Mutating a nanobody against an Entamoeba histolytica PX domain

A leucine on a helix of the target, touched by both CDR1 and CDR2 of the binder, was the most distinctive residue of this site. The target was a PX domain-containing protein from Entamoeba histolytica, possibly just one domain of it, and the binder was a 115-residue nanobody. All structures here were computed, and every effect on binding came from calculation rather than experiment.

Target sequence: MNGILGFDIKVTQFTQIEKVDYYQIELFINGIKRKQILRRYNDLSKFNEELTNKFGNLIPSFPPATVYFIKPTQEQRMVDFQIYFSGICLHPEVCLSQELASFFDSNN

Starting nanobody: QVQLVESGGGLVQAGGSLRLSCAASGFTFSTEAIAWYRQAPGKEREWVAAIGPLDYMIKYADSVKGRFTISRDNAKNTVYLQMNSLKPEDTAVYYCYVYLGDKYWGQGTQVTVSA

This is the structural model for those sequences.
């Protein structure tokens, strides 16, 4: 595959803290895990707004909070977030941005 | 105003080496990802390598991995592309690139690799 960046983002599990779902997001560089963070939906939504403000239509569609008035399951959200991050990693300018670096370096 | 100025291109025989430079100005260099792209005659511009603000944020296209090395010097606002083991298929105009709400390109530097 042309353009293999070695920069992978994986959504690996979820956990619940004080009745709020958090998703574990892991950053791999050339197969080595470099960062691991926990984020809830609202954190990811705010991050998406920041990315979209800078990068516009390079950013894939962010998963909605509900589908037909029903909150997705944690399992479905893991899949949705994985698709989102995989789409971000198609763009070197987004994937290697300060915004993404800060996202992984901020406290969760 | 954003400027990217490439230099260091030239004619080199296959197996040789060249070092390209990209001098940047008009934006906060140290916080931005910088990339090299190239365009051979009759082909689409293709990504070659990119470097982000943190030391592990380096990526290469498969076609150049192991032969090219990207680096940056934030004190000089400059990105380098060290190109070793050059092949005729590396012949292209090489462009420096940054995204700052819009796409910004340098004017390019020609690299020609003779058999």
């Amino acid at each position: 595959m042309n353009g293999i960046l070695g920069f992978d983002i994986k959504v690996t599990q979820f956990t619940q803290i004080e009745k709020v779902d958090y998703y574990q997001i892991e950053l791999f560089i050339n197969g080595i895990k470099r960062k691991q963070i926990l984020r809830r939906y609202n954190d990811l939504s705010k991050f998406n707004e920041e990315l979209t403000n800078k990068f516009g239509n390079l950013i894939p569609s962010f998963p909605p909070a509900t589908v037909y008035f029903i909150k997705p399951t944690q399992e479905q959200r893991m899949v949705d977030f994985q698709i989102y991050f995989s789409g971000i990693c198609l763009h070197p300018e987004v994937c290697l941005s300060q915004e993404l670096a800060s996202f992984f370096d901020s406290n969760n | 105003q954003v400027q990217l100025v490439e230099s260091g291109g030239g004619l080199v025989q296959a197996g040789g080496s060249l070092r390209l430079s990209c001098a940047a100005s008009g934006f906060t260099f140290s916080t931005e990802a910088i990339a090299w792209y190239r365009q051979a005659p009759g082909k689409e511009r293709e990504w070659v390598a990119a470097i982000g603000p943190l030391d592990y944020m380096i990526k290469y296209a498969d076609s150049v991995k192991g032969r090219f090395t990207i680096s940056r010097d934030n004190a000089k606002n400059t990105v380098y592309l060290q190109m070793n083991s050059l092949k005729p298929e590396d012949t292209a105009v090489y462009y420096c690139y940054v995204y700052l709400g819009d796409k910004y390109w340098g004017q390019g530097t020609q690299v020609t690799v003779s058999a």

Numbering runs sequentially along each chain and follows no antibody scheme. The leucine was target L96, contacted by binder A33, M57 and K59. Nearby, binder W47 rested on target P92, and binder Y97 hydrogen bonded to target E93. CDR1 and CDR3 also reached the target's helical K54 and F55, while CDR2 extended to its strand residues F7 and I29. Each candidate was made from the best design so far and compared with it.

The first candidate was Y56K in CDR2, where the tyrosine lay against target I29. The mutation was expected to weaken binding and was dropped. The lysine could not be placed reliably, so there were no new contacts to read. A flat ring probably covered the isoleucine better than a flexible, charged chain, and target R34 and K35 nearby may have repelled another positive charge.

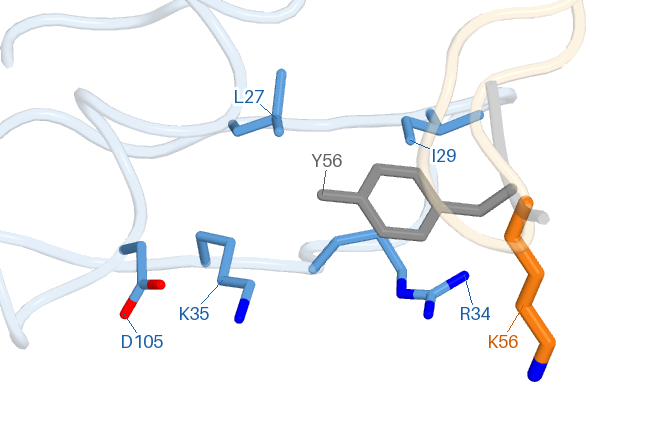
Y56K with target I29, R34 and K35, with the old side chain in gray, the new one in orange and target residues in blue. In every panel, a dashed line is a polar contact in that particular model; the text goes by what most predictions agree on, which may be fewer bonds.

G101Y changed a CDR3 glycine that only grazed target K54. The predicted verdict was stabilizing for binding, and this became the best design so far. The tyrosine lay against target N53 and K54, and binder D62 picked up a contact with target L5. The ring likely helped by covering surface that glycine left open, since an aromatic face suits the long hydrocarbon stem of a lysine.

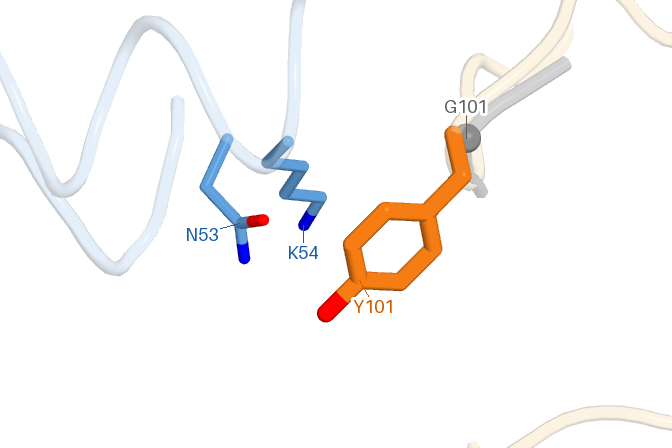
G101Y with target N53 and K54.

Y101K then replaced that tyrosine, which rested on target N53 and K54. Against the best design so far, it sharply lowered predicted affinity, so the tyrosine stayed. The model gave no trustworthy position for the lysine. Presumably the ring's coverage was lost, and a positive charge beside target K54 made things worse.

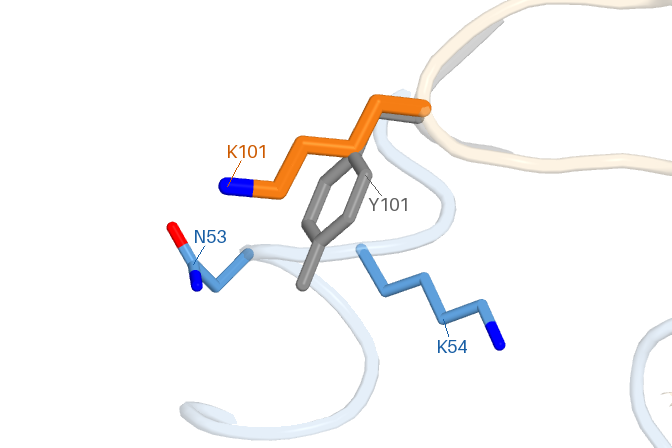
Y101K with target N53 and K54.

M57L altered a CDR2 methionine that touched both target L96 and A101. Binding was expected to weaken, and methionine was retained. The leucine still met L96 but no longer reached A101. Both side chains are hydrophobic, so shape was the likely issue: unbranched methionine could stretch across a gap that the shorter, forked leucine could not.

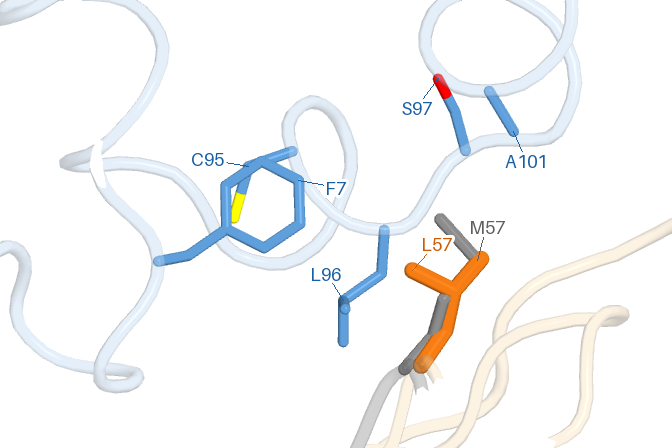
M57L with target L96 and A101, among other neighbors.

T31N changed a CDR1 threonine that just brushed target Q98. The computed verdict was neutral, and the mutation was not adopted. Asparagine made the same marginal contact. With so little of either side chain engaged, exchanging one small polar residue for another probably had little to affect.

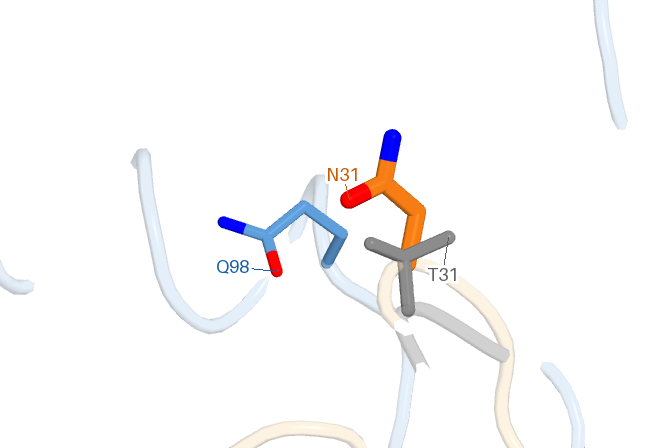
T31N with target Q98.

A35L enlarged a CDR1 alanine that had no consistent contact with the target. It raised predicted affinity and was carried forward alongside G101Y. The leucine reached target P92, although the contact between binder D62 and target L5 disappeared. Proline's ring is a good nonpolar partner, and the leucine probably filled space that alanine was too short to occupy.

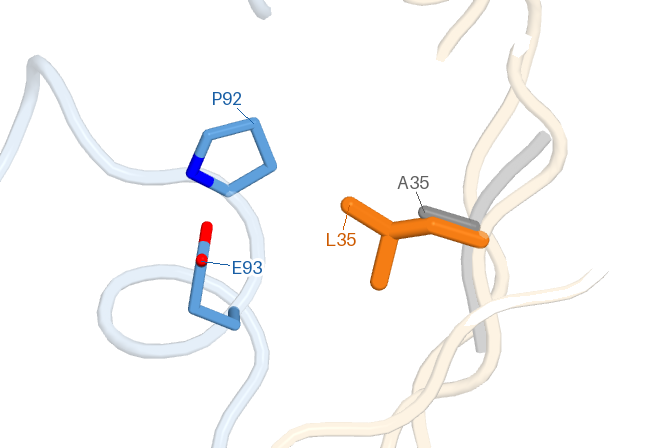
A35L with target P92 and E93.

Y99H changed a CDR3 tyrosine that hydrogen bonded to the backbone of target F55 and lay against F55, L58 and E93. It was expected to leave binding about as it was, and tyrosine stayed. Histidine kept the F55 and E93 contacts, lost L58, and bonded to the backbone of target K54 instead. Binder W47 also lost a contact with target I4. Another flat ring able to donate a hydrogen bond could apparently do much the same job.

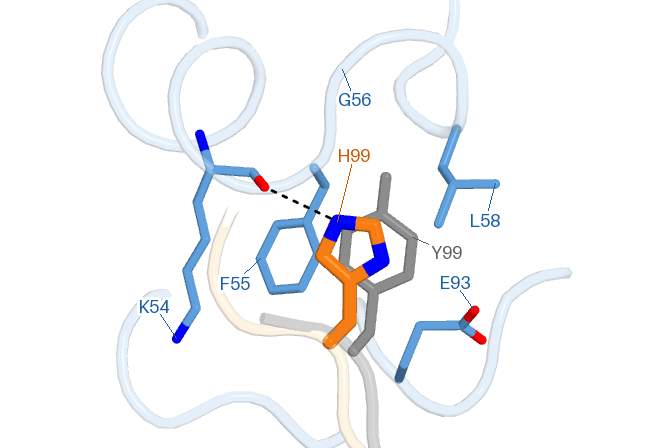
Y99H with target K54, F55, L58 and E93.

Y99L replaced the same tyrosine, with its backbone hydrogen bond and its contacts on target F55, L58 and E93. The prediction was strongly destabilizing for binding, so it was discarded. Leucine still touched F55 and E93 but made no hydrogen bond, and binder Y97 lost its own bond to E93. The L58 contact and the one between binder W47 and target I4 went too, but histidine had lost those without harm. That pointed to the missing hydrogen bonds, and perhaps the missing ring, as the cause.

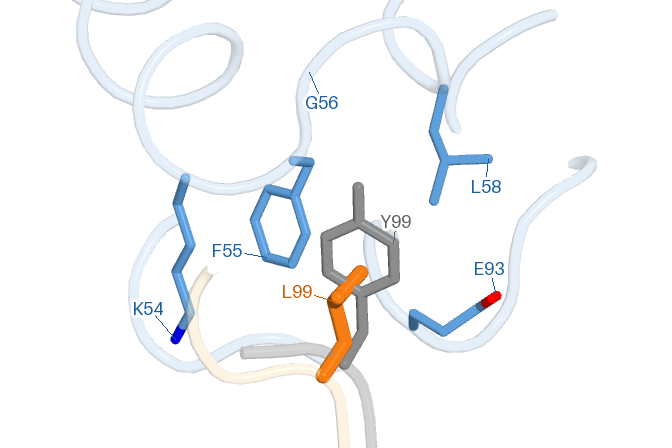
Y99L with target K54, F55, L58 and E93.

G52F put a ring on a CDR2 glycine that made only faint contact with target L96. Predicted affinity fell far below that of the best design so far, and glycine was kept. No dependable placement emerged for the phenylalanine. There may have been no room between the loop and L96, or the loop may have needed glycine's backbone flexibility.

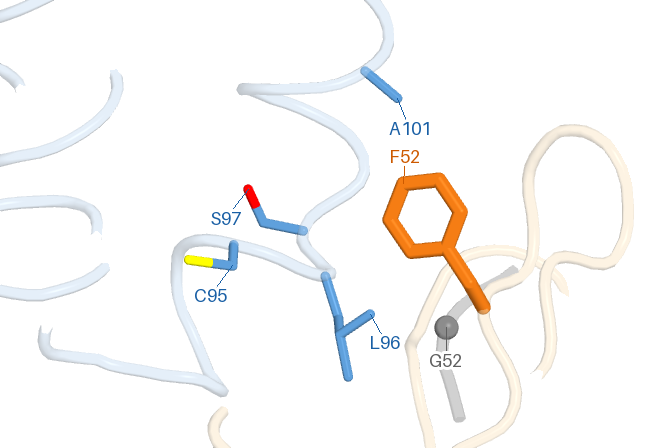
G52F with target C95, L96, S97 and A101.

G52T tried a much smaller side chain on that glycine at the edge of target L96. It was expected to weaken binding greatly and was also dropped. The threonine's position was likewise uncertain. Since a small polar residue fared poorly along with a large aromatic one, the trouble seemed to be having a side chain there at all.

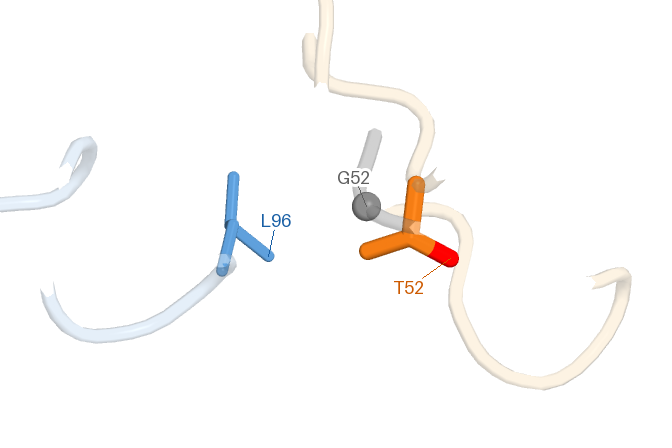
G52T with target L96.

E32W replaced the CDR1 glutamate that formed a salt bridge with target K54. The computed verdict was heavily destabilizing, and glutamate stayed. The model could not settle on a position for the tryptophan. Losing the charge pair was a plausible cause, though this one mutation could not separate that from the difficulty of fitting such a bulky ring.

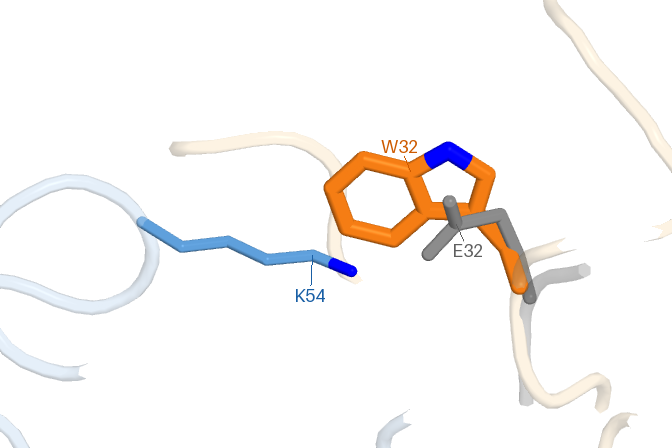
E32W with target K54.

K59L changed a CDR2 lysine that by this stage touched only target L5. It raised predicted affinity by a large margin and joined G101Y and A35L in the best design so far. The leucine sat against target F7 and L96. These form a greasy patch, which likely suited a compact hydrophobic side chain much better than one ending in a charge that prefers water.

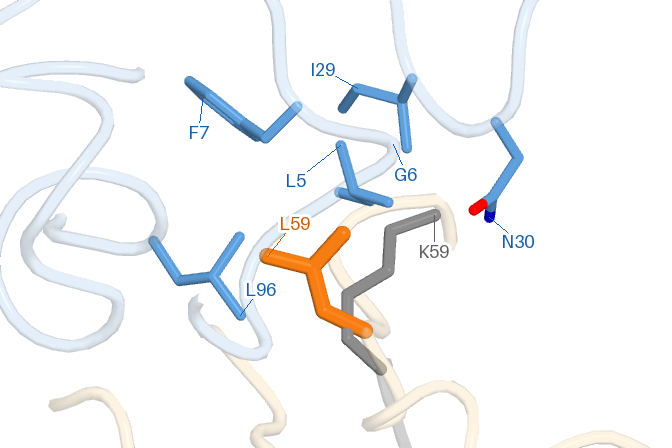
K59L with target L5, F7, I29 and L96, among other neighbors.

T31S trimmed the CDR1 threonine that skimmed target Q98. Binding was expected to stay much the same, and threonine was retained. Serine touched Q98 just as lightly. Together with the asparagine result, this suggested a peripheral position that was indifferent among small polar residues.

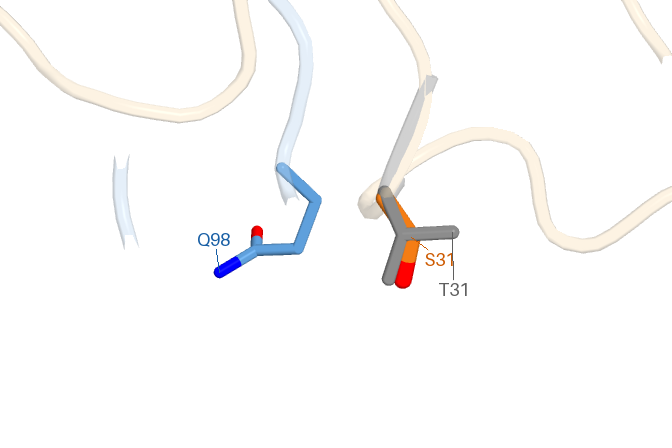
T31S with target Q98.

L54V shortened a CDR2 leucine that by then scarcely reached target A101. The predicted verdict was neutral, so leucine stayed. Valine also only grazed A101, and a new contact between binder A50 and target L96 brought no clear benefit. The leucine had probably buried too little surface for the trimming to matter.

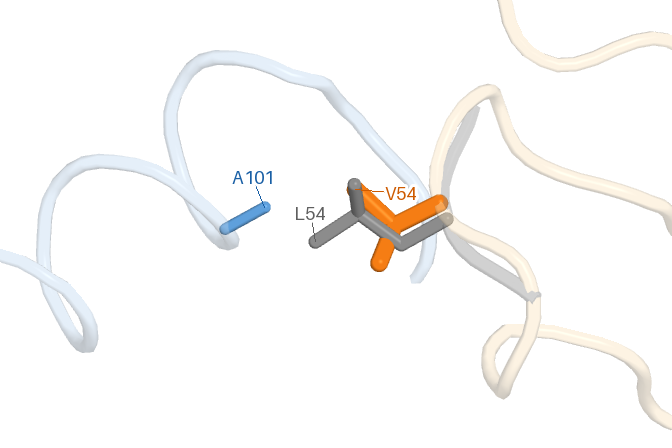
L54V with target A101.

L35R replaced the CDR1 leucine, which now lay against target P92 and E93. Relative to the best design so far, predicted affinity dropped steeply, and leucine was kept. Arginine held both contacts, reached target L96 and formed a salt bridge with E93, while binder L59 gained target I29. However, binder W47 lost target P92, and binder M57 and L59 both lost target L96. The long, charged side chain seemed to have unsettled the hydrophobic center, at a cost the salt bridge could not repay.

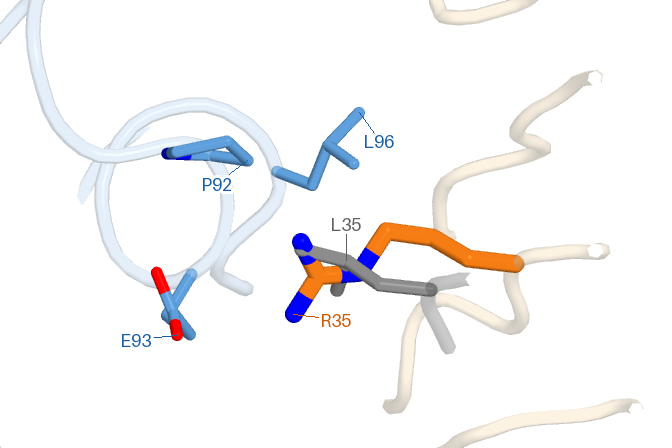
L35R with target P92, E93 and L96.

G52L placed an aliphatic side chain on the CDR2 glycine that lightly touched target L96. It was expected to weaken binding severely, so glycine remained. As with phenylalanine and threonine, no reliable placement was found. Even a good chemical match for L96 did not help, which supported a limit of space or backbone shape, though there were no contacts to confirm it.

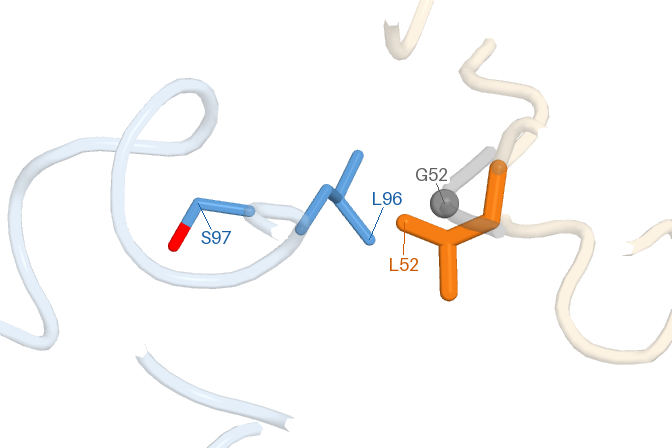
G52L with target L96 and S97.

The best design overall was A35L+K59L+G101Y. It was predicted to bind far better than the starting nanobody, and its interface was modelled with confidence.

Final nanobody: QVQLVESGGGLVQAGGSLRLSCAASGFTFSTEAILWYRQAPGKEREWVAAIGPLDYMILYADSVKGRFTISRDNAKNTVYLQMNSLKPEDTAVYYCYVYLYDKYWGQGTQVTVSA

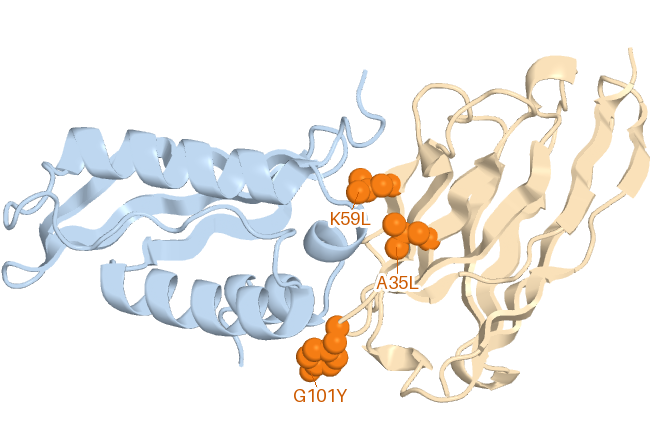
The whole final complex, with the target in pale blue, the binder in pale orange and the side chains that differ from the start as orange spheres.

Overall, the predictions favored snug nonpolar coverage of target L96, P92 and F7. On the binder, that meant leucine at 35 and 59 and the reach of methionine at 57, supported by A33 and W47, which were never varied. Around that center they favored tyrosine at 56 against target I29 and R34, and both tyrosine at 101 and glutamate at 32 against target K54. Binder position 99 did best with a ring that could hydrogen bond to the target backbone, either tyrosine or histidine, next to the bond from binder Y97 to target E93.

Binder positions 31 and 54 tolerated conservative swaps but gained nothing from them. The predictions argued against replacing the glycine at binder 52, putting positive charge at 35, 56, 59 or 101, trading the salt bridge at 32 for bulk, or using a purely aliphatic residue at 99. They also warned against gaining a charge pair at the expense of the hydrophobic contacts around target L96.